Nanobody mutations against an SRPBCC domain-containing protein

Target, an SRPBCC domain-containing protein from Bacteroidota: MSHSIYFNFIIKSDKFSVYKAVSEPGHLENWWPLKCSGIPRVGEQFNFNFTDKYDWYAEVTSCKQWDHIHYKMTKSDDDWNSTTFGFKLKEKDNGTCLNFFHTDWSELNNHFKHSSFCWAMLLNGLKSYLEKGEIIPFEKRS

Starting nanobody, numbered sequentially along the chain: QVQLQESGGGLVQPGGSLRLSCAASGTIDINHQNGWYRQAPGKERELVASIGANGSKSYAESVEGRFTISRDNVKNTLYLQMNSLKPEDTAMYYCRDRVNGSWGQGTQVTVSS

Backbone model:
């Protein structure tokens, strides 16, 4: 049985800017990892660094510029490994609708529940970054 | 409230050029992302070019290499330089202030042989 985290919300920004923020390392560093590297192309590896002790890796399994990007975790916490998270964008009159998912969890464990809360906080920071240019300090992101 | 007015459209032959202007009644906020959209008859409105607060520019694949967005903060004006125009570029063109959420009247671009 697999379990998923979903969020759907509007960001008051155009979809080009939203796509860059979820796919380009320099932008990702402003709302999620401390350091990031990678190329948003299918088959490419991303590194998400959170401190000296936490180096996480993912593979881009699907992407289309301005439309979506999917990341499959390849090295992370045991229960994050082999899960996939991603973003699907649609332009709306009042901004960009972002559909977030984090799928393929094997259990609804405490870490799943904690990750759901952390994602909500991180995605709110992404919204603030894109709408207001605000960068939440890394230690306050989640 | 910022009022936006598009101008510079017209009839042009394939391969021609046009420069669209978007005049704002107030100061364009440099922290906003500004964009040009277009809508062809019977189609949804699509984003074709955007310029971020830091001046970075992005384009739809269909216009990349042919269109250039720019902003003049002194004149409070957004521009779209359109080169190598094709019949498929025929549409009503709109600029947008994201804060307002409203669309202006637009300016018609018609590319016809």
């Amino acid at each position: 049985m697999s379990h998923s985290i979903y969020f759907n919300f509007i960001i008051k920004s155009d979809k080009f800017s939203v796509y860059k923020a979820v796919s380009e390392p320099g932008h990702l560093e402003n709302w999620w990892p401390l350091k990031c590297s990678g190329i948003p192309r299918v088959g490419e590896q991303f590194n998400f660094n959170f401190t000296d002790k936490y180096d996480w890796y993912a593979e881009v399994t699907s992407c289309k510029q301005w439309d979506h990007i999917h990341y499959k975790m390849t090295k992370s916490d045991d229960d994050w490994n082999s899960t996939t998270f991603g973003f699907k964008l649609k332009e709306k009159d009042n901004g960009t609708c972002l559909n977030f998912f984090h799928t393929d969890w094997s259990e609804l464990n405490n870490h799943f529940k904690h990750s759901s809360f952390c994602w909500a906080m991180l995605l709110n920071g992404l919204k603030s970054y894109l709408e207001k240019g605000e960068i939440i300090p890394f230690e306050k992101r989640s | 409230q910022v009022q936006l007015q598009e101008s510079g459209g017209g009839l042009v032959q394939p391969g021609g050029s046009l420069r669209l202007s978007c005049a704002a009644s107030g100061t364009i906020d440099i922290n906003h992302q500004n964009g040009w959209y277009r809508q062809a008859p019977g189609k949804e409105r699509e984003l074709v070019a955007s310029i971020g607060a830091n001046g970075s520019k992005s384009y739809a694949e269909s216009v990349e290499g042919r269109f250039t967005i720019s902003r003049d903060n002194v004149k409070n004006t957004l521009y779209l330089q359109m080169n190598s125009l094709k019949p498929e570029d025929t549409a009503m063109y709109y600029c947008r202030d994201r804060v307002n959420g409203s669309w202006g009247q637009g300016t018609q671009v018609t590319v016809s042989s």

Nothing was measured in the lab; all structures were computed, and each effect was judged from the predicted interface.

Round 1. Y59W enlarged Tyr59 in the binder's CDR2, whose backbone hydrogen-bonded to target Trp66. The modelled interface deteriorated, and the starting design remained the parent sequence. The variant could not be placed reliably on the target, so there were no contacts to explain the loss.

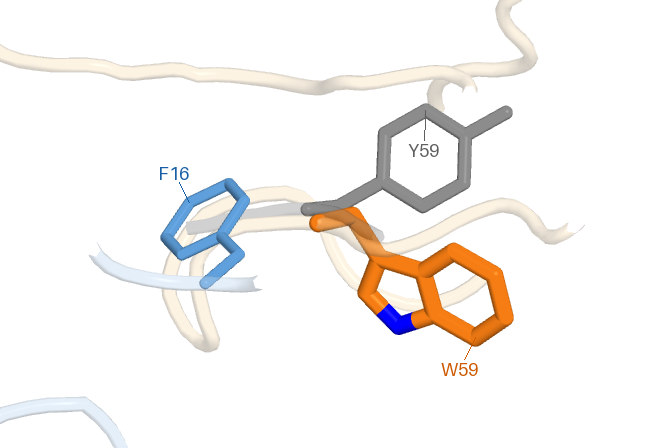
Y59W is shown near target Phe16, with the old side chain in gray, the new one in orange and the target in blue. Dashes in these pictures mark polar contacts in a single prediction; the description keeps to bonds found in a majority of the models.

Round 2. R98F replaced Arg98 in CDR3, which formed a salt bridge with target Asp14. The mutation was predicted to stabilize the complex and entered the parent sequence. Phe98 lay against target Lys12, Ser13 and Asp14. Binder Gln33 and Ser50 gained contacts with Asp14, and Ala53 met target Lys132, while Ser58 and Tyr59 let go of target Trp66. An aromatic face probably suited this loop better than a flexible, charged side chain.

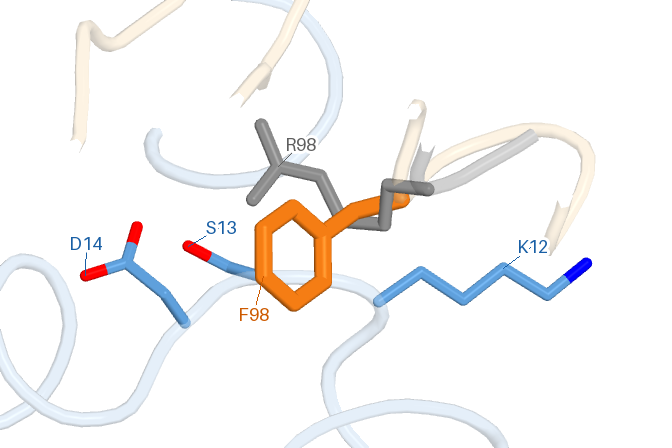
R98F is shown with target Lys12, Ser13 and Asp14.

Round 3. Q33N shortened Gln33 in CDR1, which hydrogen-bonded to target Ser13, Asp14 and Ser17. The modelled interface improved greatly, and the mutation was kept. Asn33 retained the bonds to Ser13 and Asp14, gave up Ser17 and reached the Asp14 backbone, while binder Phe98 lost contact with target Lys12. The shorter amide may have fitted closer to the loop, with less flexibility to lose on binding.

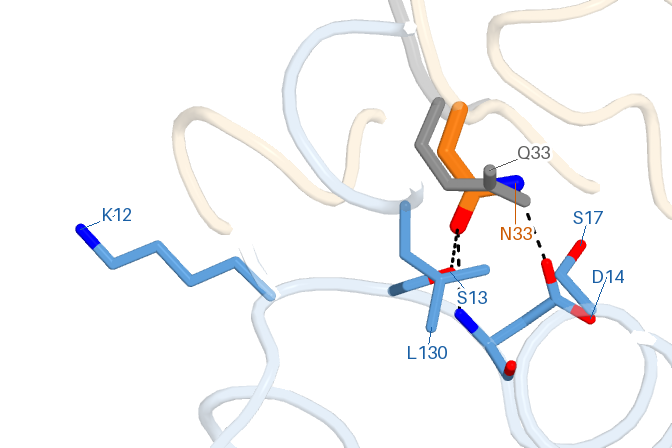
Q33N is shown with target Lys12, Ser13, Asp14, Ser17 and Leu130.

Round 4. N54F put a ring in place of CDR2 Asn54, a hydrogen-bond partner of target Tyr129. It was predicted to be deleterious and was dropped. Phe54 rested against target Tyr129, Gly133 and Ile135 without the hydrogen bond. The wider contact apparently did not pay for accommodating a bulky nonpolar group.

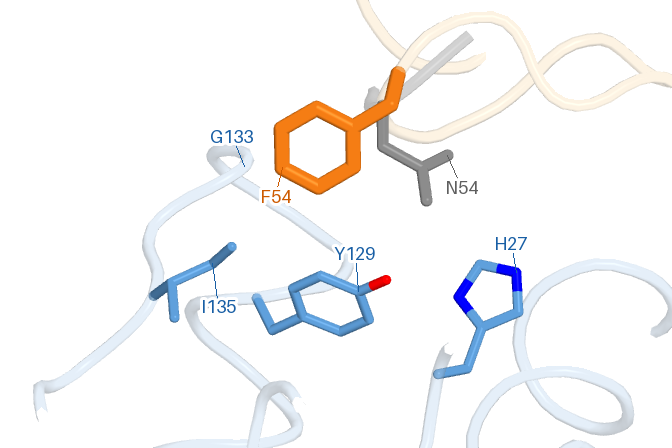
N54F is shown with target His27, Tyr129, Gly133 and Ile135.

Round 5. V99I lengthened Val99 in CDR3, which only grazed target Lys12 and Glu131. The prediction was neutral, and the parent sequence kept valine. Ile99 made fuller contact with both residues, but extra hydrocarbon beside charged side chains probably offered little.

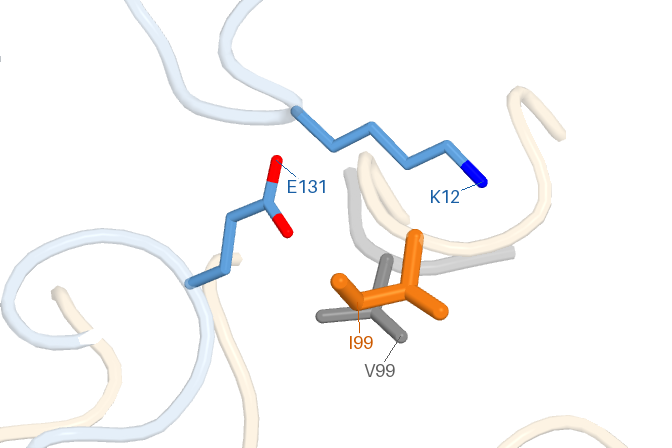
V99I is shown with target Lys12 and Glu131.

Round 6. H32E and S50Y were made together. His32 in CDR1 had brushed target Glu131 and Lys132, while Ser50 in CDR2 sat against target Asp14 and hydrogen-bonded to it. The pair was predicted to destabilize the complex severely and was discarded. No dependable binding arrangement emerged. Tyrosine might have crowded Asp14, or glutamate repelled Glu131, but neither mutation was tested alone.

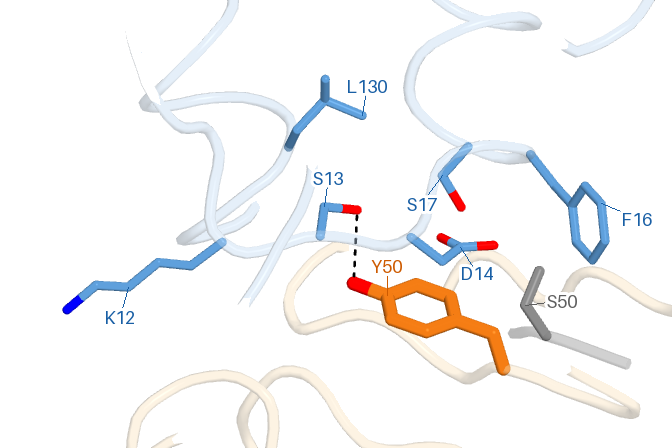
S50Y is shown with target Lys12, Ser13, Asp14, Phe16, Ser17 and Leu130.

Round 7. S58W replaced CDR2 Ser58, which touched target Phe16 and hydrogen-bonded to Lys20. The modelled interface deteriorated, so serine stayed. Trp58 contacted target Phe16 and Trp66 but lost the Lys20 bond. Hydrogen bonds from binder Tyr37 to target Glu91 and from binder Asn54 to target Tyr129 also disappeared, as did the close fit of Ser50 against target Asp14. These scattered losses suggested that the large ring had shifted the binder.

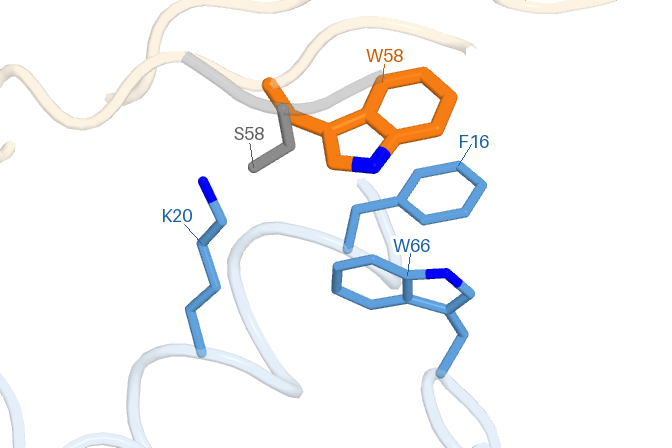
S58W is shown with target Phe16, Lys20 and Trp66.

Round 8. S50R exchanged the small CDR2 hydroxyl bonded to target Asp14 for a long, positive side chain. It was predicted to be strongly deleterious and was rejected. The nanobody docked differently, with Arg50 hydrogen-bonding to target Asn30 and touching Ile135. Although its charge complemented Asp14, arginine probably lacked room in the original arrangement.

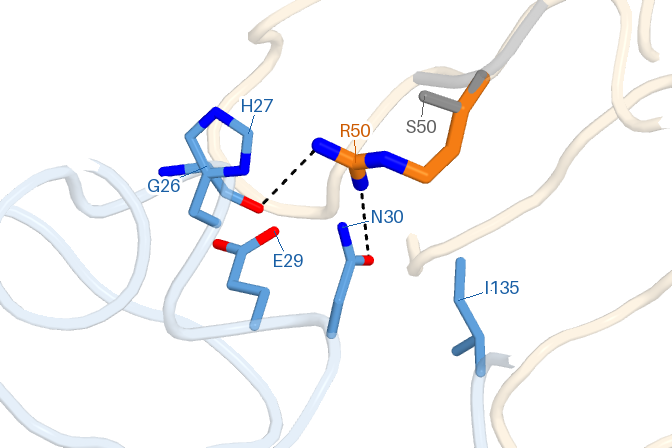
S50R is shown with target Gly26, His27, Glu29, Asn30 and Ile135, with the old binder superimposed on the new pose.

Round 9. G52E added an acidic side chain at CDR2 Gly52, which had scarcely reached target Ser17. The mutation was predicted to destabilize the complex and was not retained. Glu52 formed a salt bridge with target Lys20, and binder Tyr37, Ser56 and Ser58 gained contacts. However, binder Asn33 lost its close fit to target Ser13 and its bond to the Asp14 backbone, and Asn54 lost its bond to target Tyr129. The new charge pair may have drawn the binder away from a better fit.

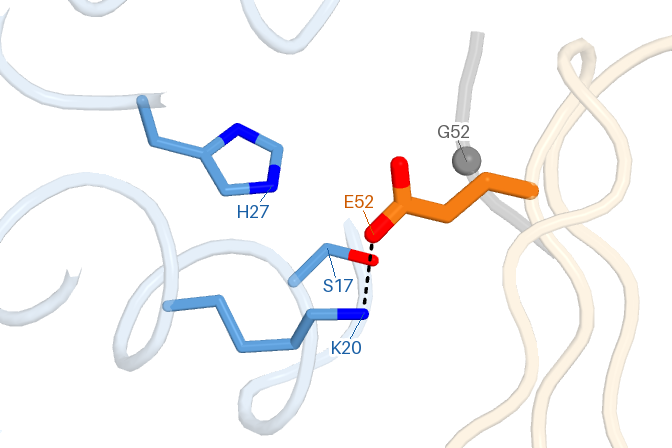
G52E is shown with target Ser17, Lys20 and His27.

Round 10. F98R restored the original CDR3 arginine where Phe98 lay against target Ser13 and Asp14. The modelled interface deteriorated sharply, and phenylalanine was kept. The variant had no reliable placement to inspect, but the result suggested that the benefit of Asn33 depended on having the ring at position 98.

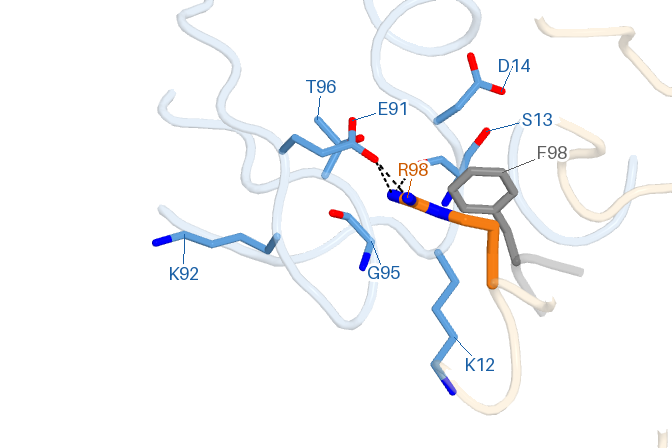
F98R is shown with target Lys12, Ser13, Asp14, Glu91, Lys92, Gly95 and Thr96.

Round 11. K57I changed CDR2 Lys57, whose backbone hydrogen-bonded to target Lys20. Predicted to be beneficial, it joined the parent sequence. Ile57 made the same backbone bond, and binder Asn54 lost its bond to target Tyr129, so the contacts did not explain the gain. Removing a positive charge near Lys20, or steadying the backbone with a β-branched residue, might have helped.

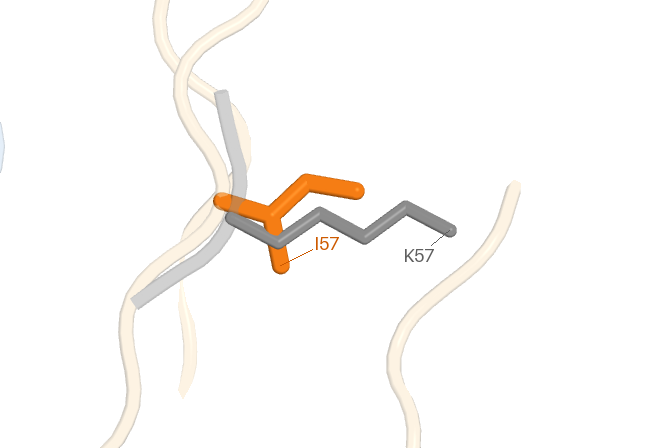
K57I is shown alone, with no target residue close enough to draw.

Round 12. G52I and A53V enlarged adjacent CDR2 residues. Gly52 had skimmed target Asp14 and Ser17, and Ala53 had rested on target Glu131 and Lys132. The modelled interface improved, and both were carried forward. Ile52 settled against Ser17, and Val53 against Lys132. Binder Asn33 traded its bonds to target Ser13 and Asp14 for the backbones of Lys12 and Leu130, while Arg96 gained a bond to the target's Lys92 backbone. The branched side chains may have filled spare space and reseated the binder, though neither could be credited separately.

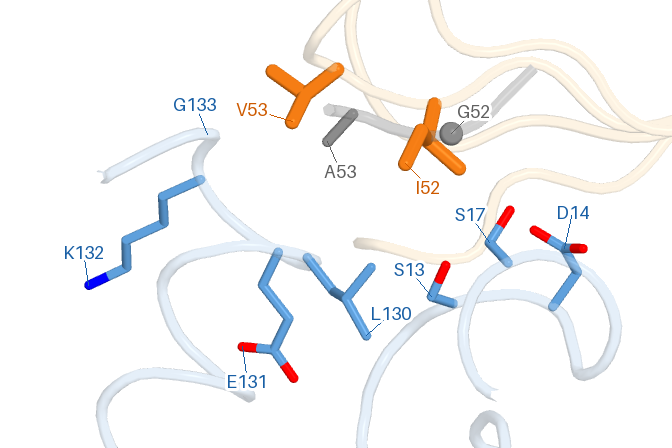
G52I and A53V are shown with target Ser13, Asp14, Ser17 and Leu130 through Gly133.

Round 13. N54T in CDR2 was combined with V99H in CDR3. Asn54 had only marginal contact with target Tyr129, as did Val99 with target Lys12. The pair was predicted to be neutral, leaving the parent sequence unchanged. Thr54 leaned on Tyr129, while His99 stayed at the fringe of Lys12. Binder Arg96 gained a salt bridge to target Glu91, and Phe98 reached target Gly95, apparently with little net value.

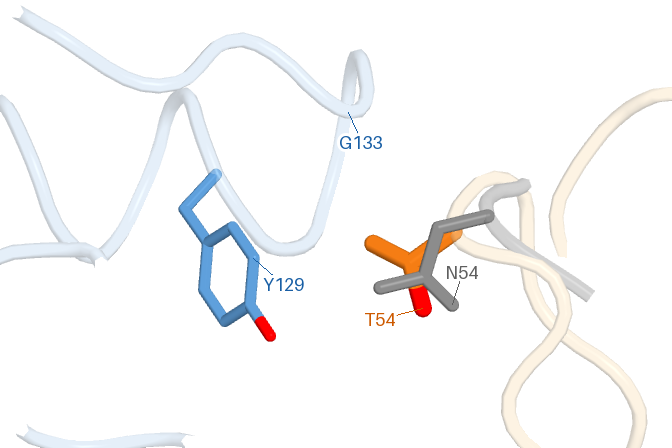
N54T, from the double mutant, is shown with target Tyr129 and Gly133.

Round 14. N54T alone replaced the asparagine that grazed target Tyr129. The modelled interface held steady, and the mutation was not adopted. Thr54 again made closer contact with Tyr129, suggesting that either small polar residue served about equally well.

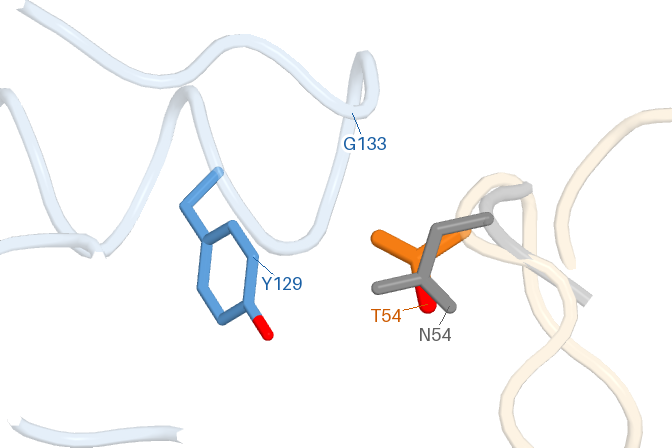
N54T, as a single mutation, is shown with target Tyr129 and Gly133.

Round 15. V99H alone replaced the valine at the edge of target Lys12. It was predicted to be neutral and was set aside. His99 hardly met Lys12, and the salt bridge between binder Arg96 and target Glu91 reappeared. With valine, isoleucine and histidine all faring alike, position 99 seemed peripheral.

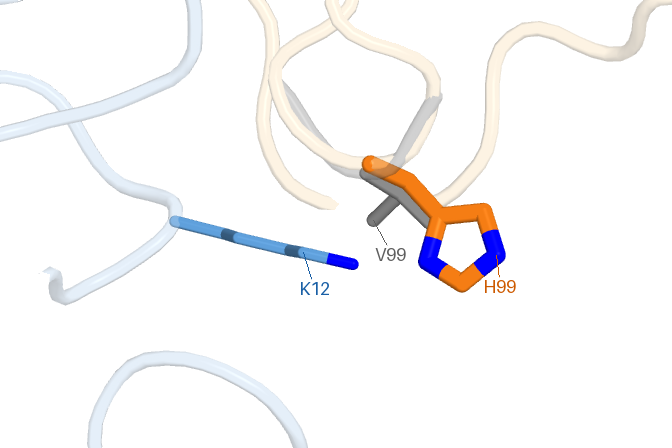
V99H is shown with target Lys12.

Round 16. S58G and V99H were paired, removing the CDR2 serine side chain beside target Phe16 and Lys20 and changing the valine near target Lys12. Predicted stability was essentially unchanged, and neither was kept. Gly58 lost the hydrogen bond to Lys20, and both new residues made only faint contact. Binder Asn33 regained a bond to target Ser13, and Phe98 touched target Gly95. Since V99H alone was neutral, the serine's contacts appeared dispensable or readily offset.

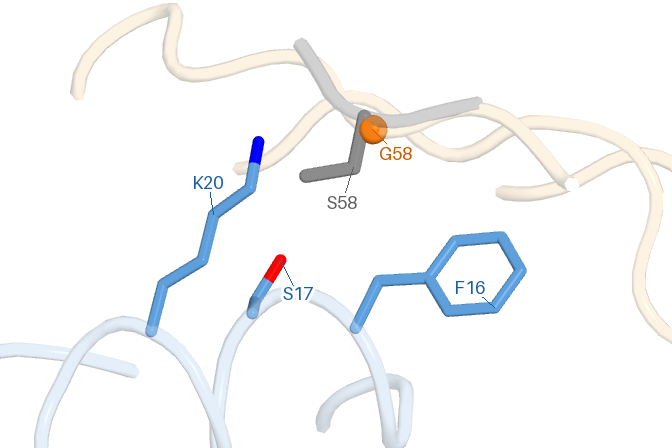
S58G is shown with target Phe16, Ser17 and Lys20.

Round 17. V53N introduced an amide at CDR2 Val53, which lay against target Lys132. The modelled interface deteriorated, and valine remained. Asn53 still touched Lys132 and added hydrogen bonds to the backbones of target Leu130, Glu131 and Gly133. Those bonds may not have repaid the cost of stripping water from the amide.

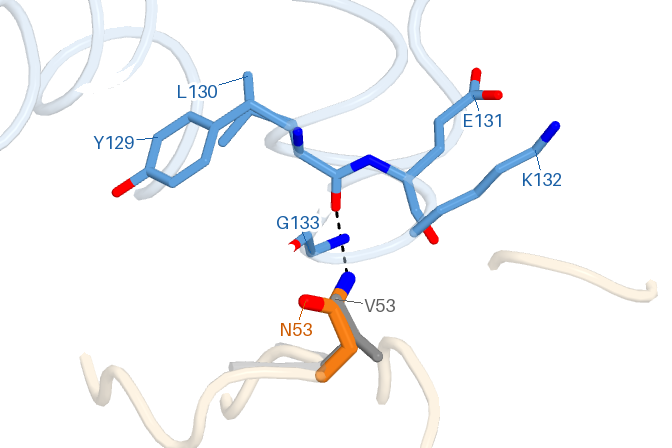
V53N is shown with target Tyr129 through Gly133.

The best design was the parent sequence established in round 12, carrying Q33N, G52I, A53V, K57I and R98F. Its interface was confidently modelled and greatly improved over the start.

Final sequence: QVQLQESGGGLVQPGGSLRLSCAASGTIDINHNNGWYRQAPGKERELVASIIVNGSISYAESVEGRFTISRDNVKNTLYLQMNSLKPEDTAMYYCRDFVNGSWGQGTQVTVSS

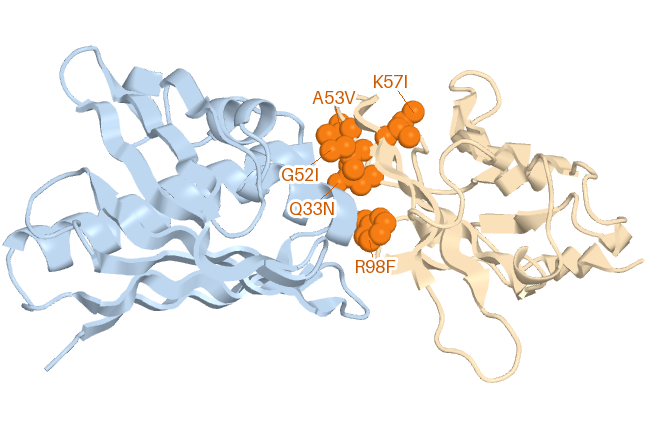
The final complex is shown with the target in pale blue, the binder in pale orange and side chains that differ from the start as orange spheres.

The predictions favored a close fit around the target's Lys12 to Asp14 loop: an aromatic Phe98 against it, a short amide at Asn33 bonding to target backbone, and a small Ser50 bonding to Asp14. In CDR2 they favored branched nonpolar residues, with Ile52 and Val53 as a pair against target Ser17 and Lys132, and isoleucine over lysine at 57. The final interface also used binder Leu47 and Ala60 against target Phe16, Tyr37 at target Glu91, and Arg96 at the backbones of target Lys92 and Asp93, although these binder positions were never varied.

Threonine at binder position 54, glycine at 58 and isoleucine or histidine at 99 were tolerated without gain. The predictions disfavored arginine at 50 or 98, glutamate at 52, asparagine at 53, phenylalanine at 54, tryptophan at 58 or 59, and Glu32 combined with Tyr50. Overall, they appeared to favor side chains that matched the available space over those that merely added hydrogen bonds or salt bridges.